Fitting a nanobody to a bacterial chalcone isomerase domain-containing protein

A surface that mixes aromatic rings with charged side chains poses two problems at once. A binder must cover the nonpolar groups, yet leave each charge with either water or a polar partner. The site considered here, on a bacterial chalcone isomerase domain-containing protein, is such a surface, and the binder is a nanobody.

The target sequence is: MKILLKDCICASFLFSIVSSFAAEFEDPLQDLRLVGEAQLRVFFWRIYDSSIYTTSGSYEGVEPGLALKIEYRRAIDGDEFISRTGEEWEKLGLLSDESSEWLAKLEEFLPSVIRGDVIILKVGDNLESIFHYNFERIGEIKTPQFTRDFLSIWLSEKSSYPKLQQQLIGR

The starting nanobody is: QVQLVESGGGLVQPGGSLRLSCAASRSIYAFEAVGWYRQAPGKERESVASHISGSPPVYADSVKGRFTISRDNAKNTVYLQMNSLKPEDTAVYYCTTPSIFGGTYSWGQGTQVTVSS

A model of the two together, with the target as the first chain:
């Protein structure tokens, strides 16, 4: 009788674990269409490959269902990337009091990456930024202005790399 | 964006040496490549040396074995050691670090190197 109660409890835990685990591995690009892709190259070195996905397959601005995928071709330290993000916002004229708060939030969950690693930002229904690392959800930032400012680094007409921006939006 | 300032140029005799410095406004990140370029009067700007952390430096054929690019992270400085200088090395020398988000170069005033007897 006591052994059967242990087996029932273990089955309940396994069911709960399986359900939670399955929810975390959902493909964030499922049912999305490729809009465009571009390779970031500095001198002779490939840094990363990038691509934009939307529900329609066209770029209509930052909207729910838009996804940015970055596949790294070399290791990048997470703290350096976050500091560089702040520099790009400054260049775009986007820095605000909230920007330092957003950089601190990114620091909580964005990892350092190695060659072959994938980061995906999926724009949610409320314009939140949902981050995946190698197809595992790692964090989110709910503020819509963050989503617009962060994606502006790649998608603004004033981006540091206008050719890459045009390729990403399918032009 | 990182600011870069070149220095260390001057007048030197053929066969002489100079060390150029490129002072950065902050640490140059490991994923940030750096490059030295030069422009002689009446010529196009040309690549001299480039480097990214974790890879061997790349040199123009005309300077291989004579020039060495290096970094001093404690001083936020990139160097170009130039040995066995020749009159054809006479140029304004520039350092640059392209953005990881784009290929737009930012150019300073450069530093003049003059090799003559």
């Amino acid at each position: 009788m006591k052994i059967l109660l242990k087996d029932c409890i273990c089955a309940s835990f396994l069911f709960s674990i399986v359900s939670s685990f399955a929810a975390e591995f959902e493909d964030p690009l499922q049912d999305l269409r490729l809009v465009g892709e571009a390779q970031l190259r500095v001198f002779f070195w490939r840094i990363y490959d990038s691509s934009i996905y939307t529900t329609s397959g066209s770029y209509e601005g930052v909207e729910p269902g838009l996804a940015l995928k970055i596949e790294y071709r070399r290791a990048i330290d997470g703290d350096e990337f976050i500091s560089r993000t702040g520099e790009e916002w400054e260049k775009l004229g986007l820095l605000s009091d909230e920007s330092s708060e957003w950089l601190a939030k990114l620091e909580e969950f964005l990892p350092s990456v190695i060659r072959g690693d994938v980061i995906i930002l999926k724009v949610g229904d409320n314009l939140e930024s949902i981050f995946h690392y190698n197809f595992e959800r790692i964090g989110e930032i709910k503020t819509p202005q963050f989503t617009r400012d962060f994606l502006s680094i790649w998608l603004s007409e004033k981006s540091s790399y206008p050719k890459l921006q045009q390729q990403l939006i399918g032009r | 964006q990182v600011q870069l300032v070149e220095s260390g140029g001057g007048l030197v005799q053929p066969g002489g040496s100079l060390r150029l410095s490129c002072a950065a406004s902050r640490s140059i990140y490991a994923f940030e490549a750096v490059g030295w370029y030069r422009q002689a009067p009446g010529k196009e700007r040309e690549s001299v040396a480039s480097h990214i952390s974790g890879s061997p430096p790349v040199y123009a054929d005309s300077v291989k074995g004579r020039f060495t690019i290096s970094r001093d992270n404690a001083k936020n400085t990139v160097y170009l050691q130039m040995n066995s200088l020749k009159p054809e090395d006479t140029a304004v020398y520039y350092c640059t670090t392209p953005s990881i988000f784009g290929g737009t170069y930012s150019w300073g005033q450069g530093t003049q190197v003059t090799v003559s007897s």

Residues are numbered sequentially along each chain, without an antibody numbering scheme. All complexes described are computed models, and every binding outcome is a prediction drawn from them.

At the start, the nanobody's CDR1 loop lies against a target helix bearing Glu80, Arg84 and Glu87. CDR2 covers target Phe43, Phe44 and Trp45, while CDR3 reaches target Phe81, Ile153 and Trp154. Each candidate is made by editing the best nanobody so far, called the reference, and is compared with it.

The first candidate has leucine in place of Ala30 and tryptophan in place of Ala33. Its predicted affinity is far lower, so the starting design remains the reference. Binder Ala30 hydrogen-bonds through its backbone to target Glu80, and Ala33 rests against target Phe43 and Trp45. An indole may crowd those rings, though the candidate yields no reliable model to confirm this.

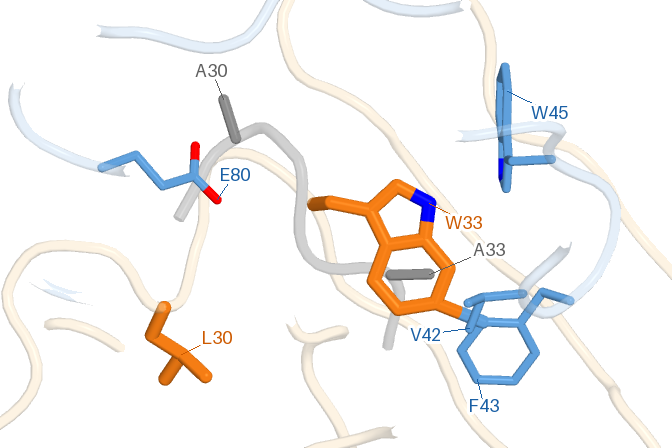
Leucine in place of Ala30 and tryptophan in place of Ala33, with old side chains gray, new ones orange, and target residues including Phe43, Trp45 and Glu80 blue. Here and below, any dashes link polar atoms that lie close in one sampled model; a bond that most other predictions lack is treated as absent in the text.

Alanine in place of Pro98, leucine in place of Phe101 and isoleucine in place of Thr104 are predicted to destabilize the complex, and are dropped. The new binding geometry is uncertain. Possible costs include the proline's fit against target Val42 and Phe43, the phenyl ring's broad contact, and the threonine's hydrogen bond to the target backbone at Ser160.

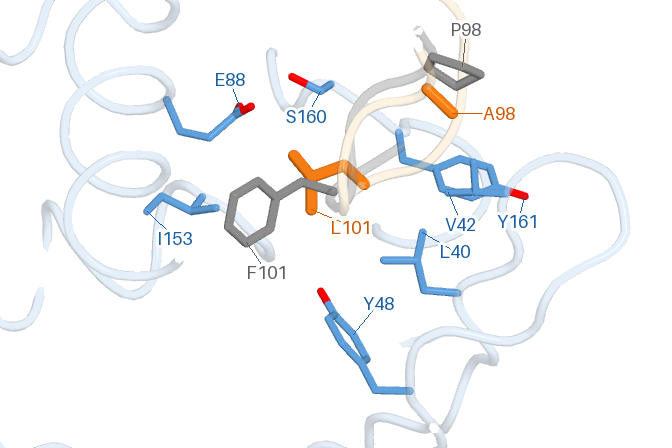
Alanine in place of Pro98 and leucine in place of Phe101, overlaid on the reference pose near target Val42, Tyr48 and Ile153.

With phenylalanine in place of Ile100 and threonine in place of Gly102, predicted affinity is far higher. Both old residues only graze the target. The new ring lies against target Ile76, Phe81 and Arg84, the threonine meets target Ile153, and CDR1 gains contacts along the helix. Filling underused space probably explains the gain, and this candidate becomes the reference.

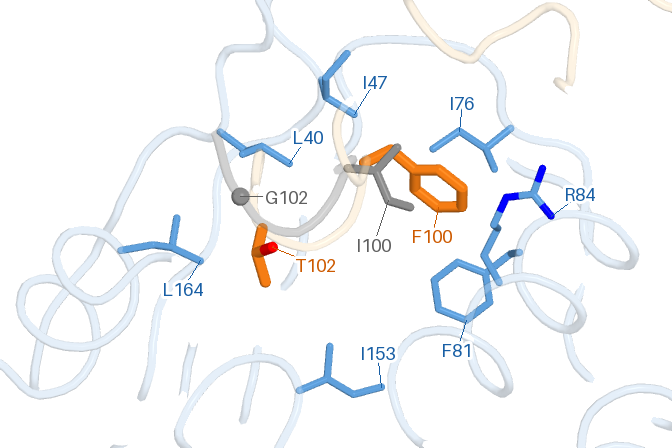
Phenylalanine in place of Ile100 and threonine in place of Gly102, with target Ile76, Phe81, Arg84 and Ile153.

Aspartate in place of Ser53 and glycine in place of Ser99 lower predicted affinity, and the reference stands. Position 53 keeps its backbone hydrogen bond to target Arg74, but glycine loses the serine's bond to target Glu88. It may also loosen CDR3, since binder Phe100 and Thr102 both give up contacts.

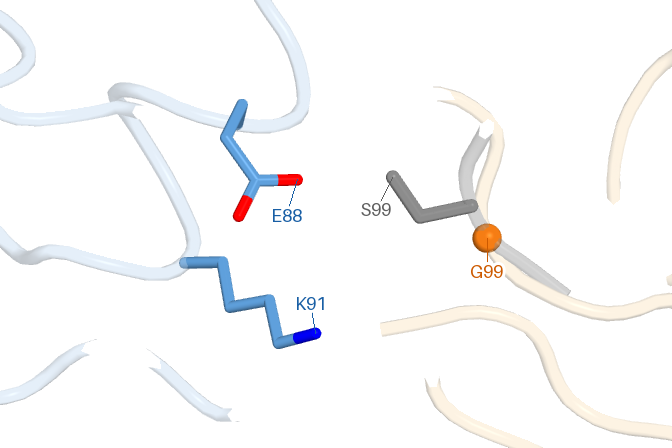
Glycine in place of Ser99, with target Glu88 and Lys91.

Threonine in place of Ser55 and lysine in place of Gly103 are predicted to destabilize the complex greatly, and neither is kept. The threonine stays against target Trp45 and adds a hydrogen bond to it. Where glycine made little contact, lysine reaches target Arg41 and Tyr161, while binder Thr102 leaves target Ile153. These contacts do not readily explain so large a loss.

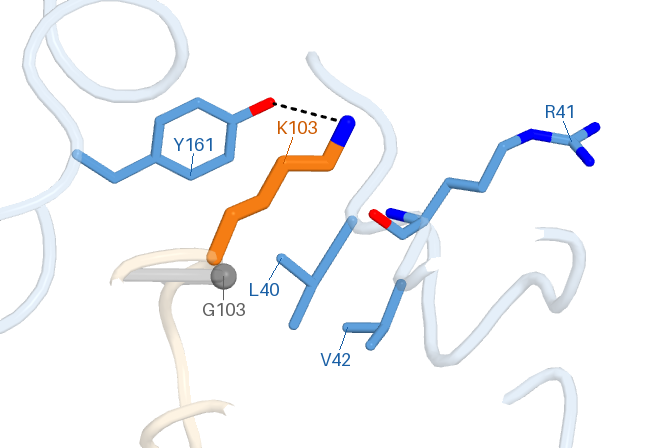
Lysine in place of Gly103, with target Leu40, Arg41, Val42 and Tyr161.

The next candidate has aspartate in place of Glu32, isoleucine in place of Phe101 and glutamate in place of Thr104. Predicted affinity is higher, making it the reference. Position 32 retains its salt bridge to target Arg84, and position 104 its hydrogen bond to target Ser160. Isoleucine touches less than the ring did, but still meets target Phe81, Arg84 and Glu88. The source of the gain is unclear.

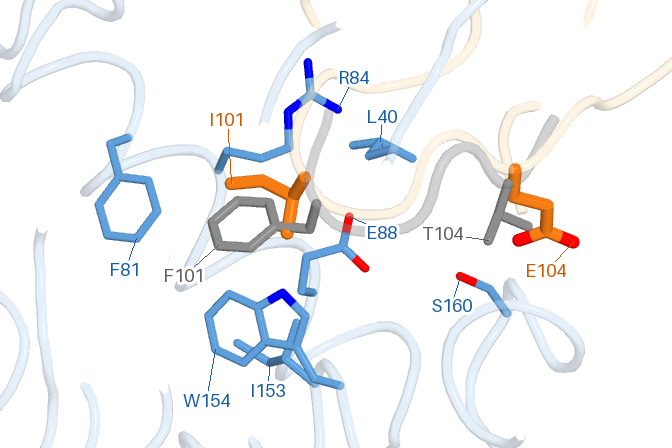
Isoleucine in place of Phe101 and glutamate in place of Thr104, with target Phe81, Arg84, Glu88 and Ser160.

Glycine in place of Tyr29 and serine in place of Phe31 are predicted to stabilize the complex, and both enter the reference. Glycine surrenders most of the tyrosine's contact with the helix. Serine, however, hydrogen-bonds to target Glu80 and the backbone of target Asp77, where phenylalanine offered only packing. This polar edge may be better served by a hydroxyl than a ring.

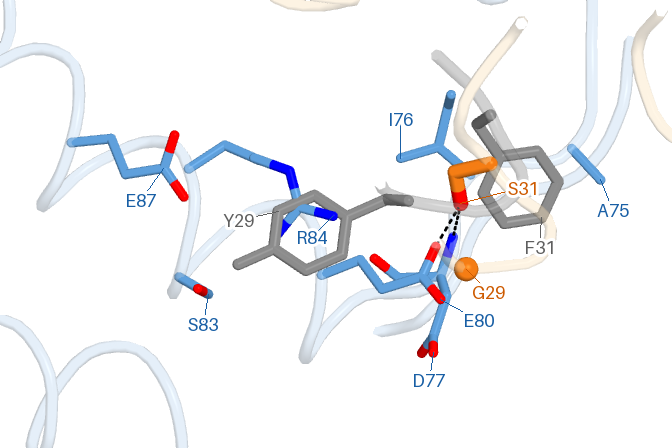
Glycine in place of Tyr29 and serine in place of Phe31, with target Asp77, Glu80 and Arg84.

With glycine in place of Ala33 and valine in place of Ile52, predicted affinity is about the same, and the reference stays. Glycine largely withdraws from target Phe43, while valine preserves the contacts with target Trp45 and Arg74. This modest trimming appears tolerable.

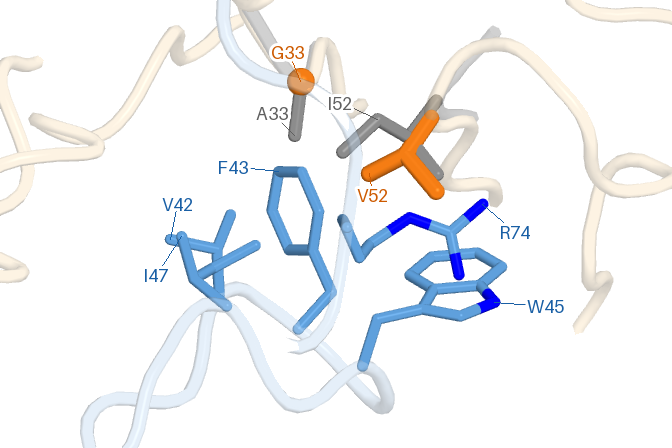
Glycine in place of Ala33 and valine in place of Ile52, with target Phe43, Trp45 and Arg74.

Valine in place of Thr102 and phenylalanine in place of Glu104 give lower predicted affinity and are set aside. In the reference, the threonine now hydrogen-bonds to target Glu88 and Ser160, and the glutamate bonds to that serine and forms a salt bridge with target Lys91. Both replacements still touch the target, but nonpolar contact apparently cannot repay the lost polar pairings.

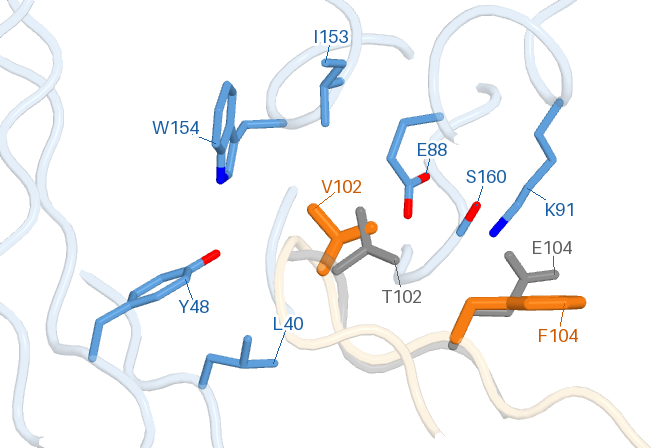
Valine in place of Thr102 and phenylalanine in place of Glu104, with target Glu88, Lys91 and Ser160.

Another candidate combines aspartate in place of Ser50, threonine in place of Ile101 and glutamine in place of Gly103. Predicted affinity falls sharply, and it is discarded. No dependable geometry emerges. A carboxylate beside target Phe43 and Trp45, or a hydroxyl beside target Phe81 and Trp154, could be costly to strip of water.

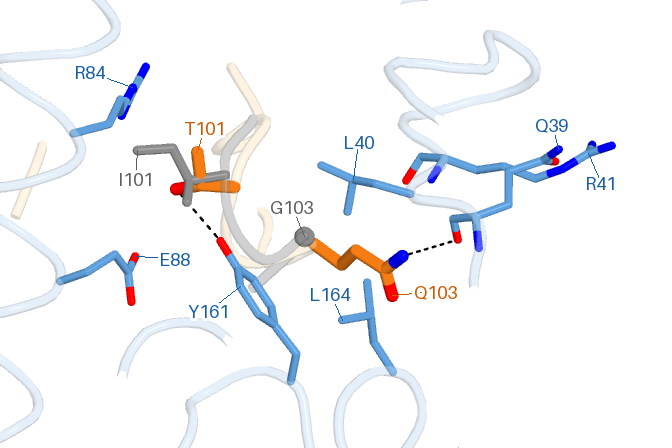
Threonine in place of Ile101 and glutamine in place of Gly103, with target Leu40, Arg84, Glu88 and Tyr161.

Serine in place of Asp32, arginine in place of Ser55 and tyrosine in place of Gly103 are predicted to destabilize the complex severely, so the reference holds. This candidate cannot be placed reliably either. It removes the charge paired with target Arg84, may set a positive charge beside target Arg74, and again adds bulk at binder position 103.

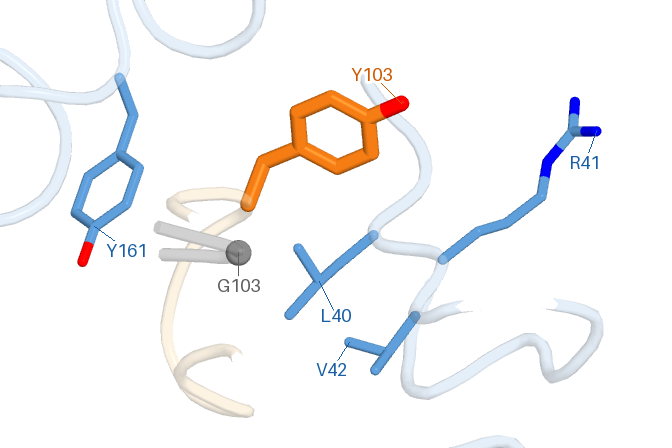
Tyrosine in place of Gly103, with target Leu40, Arg41, Val42 and Tyr161.

Glutamate in place of Asp32, threonine in place of Ser53 and arginine in place of Tyr105 leave predicted affinity essentially unchanged and are not adopted. The salt bridge to target Arg84 and the backbone bond to target Arg74 survive. Arginine loses most of the tyrosine's hold on target Phe43, perhaps offset by the longer acid's added packing.

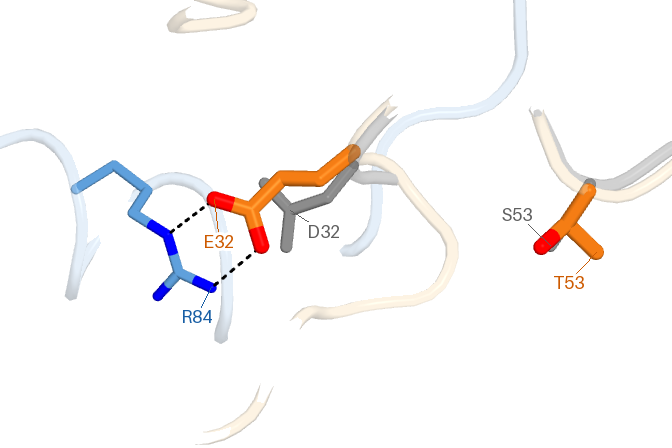
Glutamate in place of Asp32 and threonine in place of Ser53, with target Arg84.

With arginine in place of Gly29, isoleucine in place of Val34 and valine in place of Ile101, predicted affinity is lower, and the reference is retained. Arginine gains a salt bridge to target Glu87 but sits near the like charge of target Arg84, while position 34 remains peripheral. Valine no longer reaches target Phe81, and binder Ser31 loses its bond to target Asp77. These costs may outweigh the new bridge.

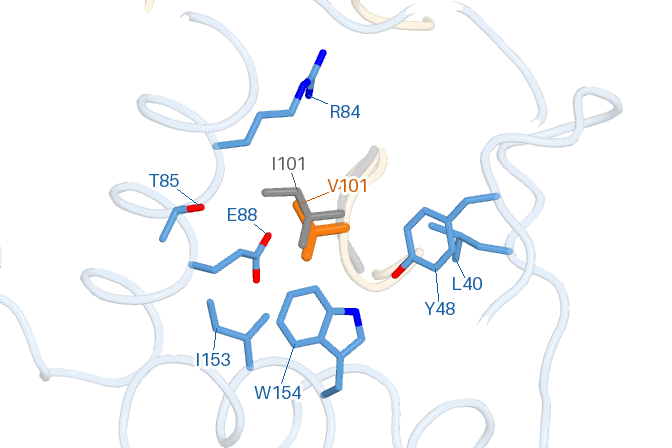
Valine in place of Ile101, with target Tyr48, Arg84, Glu88 and Trp154.

Phenylalanine in place of Arg26, glycine in place of Ala33 and leucine in place of Ile101 are predicted to destabilize the complex, and are dropped. The arginine's salt bridge to target Glu87 disappears, and leucine loses isoleucine's contact with target Glu88. Since glycine at 33 is tolerated in an earlier pairing, the other edits are the likelier causes.

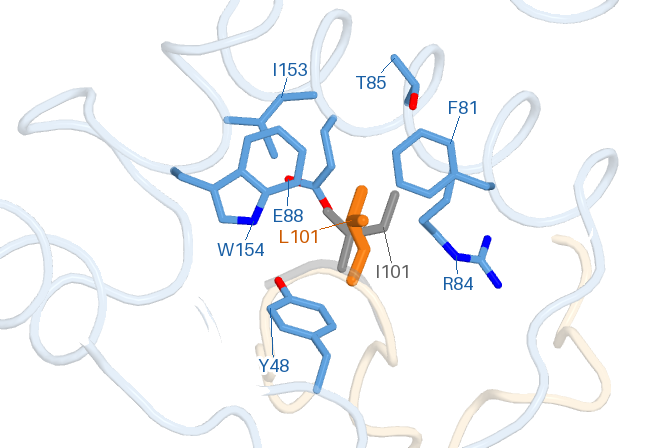
Leucine in place of Ile101, with target Phe81, Arg84, Glu88 and Trp154.

A candidate with tyrosine in place of both Ser31 and Ser53 has lower predicted affinity and is not kept. The backbone bond from position 53 to target Arg74 persists. At 31, ring packing replaces the hydrogen bonds to target Asp77 and Glu80, again suggesting that a small polar residue suits this edge.

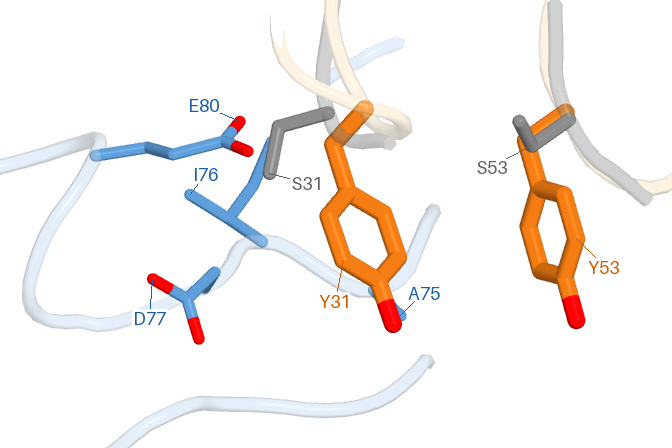
Tyrosine in place of Ser31 and Ser53, with target Ala75, Ile76, Asp77 and Glu80.

Methionine in place of Ser27, threonine in place of Ser53 and leucine in place of Phe100 make little difference to predicted affinity, and the reference stays. Positions 27 and 53 keep their backbone bonds to target Arg84 and Arg74, respectively. Leucine loses the ring's contact with target Ile76 and Glu80 but still covers target Phe81 and Arg84, which may suffice.

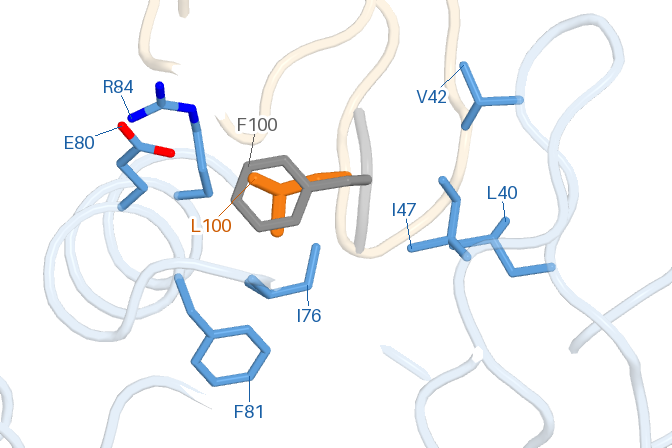
Leucine in place of Phe100, with target Ile76, Glu80, Phe81 and Arg84.

With methionine in place of Ala30, glycine in place of Asp32 and threonine in place of Ile101, predicted affinity is far lower, and the edits are discarded. CDR1 loses its salt bridge to target Arg84 and its backbone bonds to target Glu80. Threonine stays against target Trp154 but leaves target Phe81, Arg84 and Glu88. Weakening two loops together plausibly accounts for the large loss.

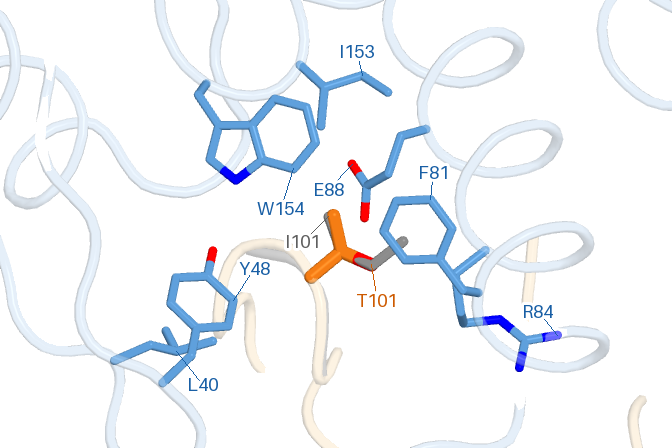
Threonine in place of Ile101, with target Tyr48, Phe81, Arg84 and Trp154.

The best design overall is the reference established by the seventh candidate, with far higher predicted affinity than the start. It carries the new residues Gly29, Ser31, Asp32, Phe100, Ile101, Thr102 and Glu104.

Its sequence is: QVQLVESGGGLVQPGGSLRLSCAASRSIGASDAVGWYRQAPGKERESVASHISGSPPVYADSVKGRFTISRDNAKNTVYLQMNSLKPEDTAVYYCTTPSFITGEYSWGQGTQVTVSS

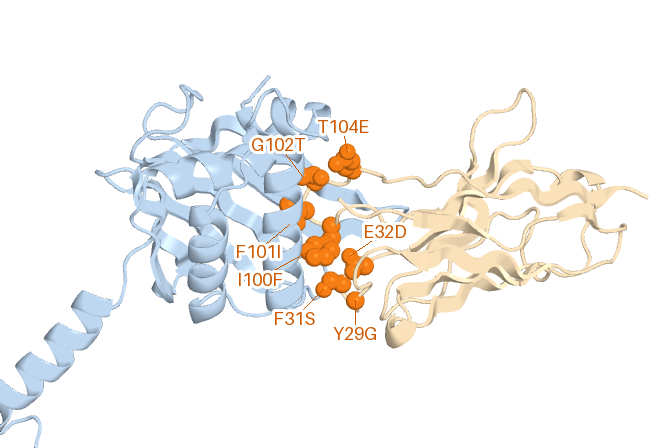
The whole final complex, with the target pale blue, the binder pale orange, and side chains that differ from the start as orange spheres.

Because every candidate combines edits, preferences at single positions remain inferences. The predictions favor a nonpolar center against target Phe81, with phenylalanine or leucine at binder position 100 and isoleucine at 101. Around it they favor matched polar groups: arginine at 26 for target Glu87, serine at 31 for target Asp77 and Glu80, either acid at 32 for target Arg84, hydroxyls at 99 and 102 for target Glu88, and glutamate at 104 for target Lys91. Compact, uncharged residues at 33, 50, 52 and 55 appear to suit the target's Phe43 and Trp45 patch. The predictions disfavor bulk or charge against that patch, a ring at 31, threonine at 101, and removal of the polar pairings. They also favor keeping binder Gly103, since every candidate that replaces it has far lower predicted affinity.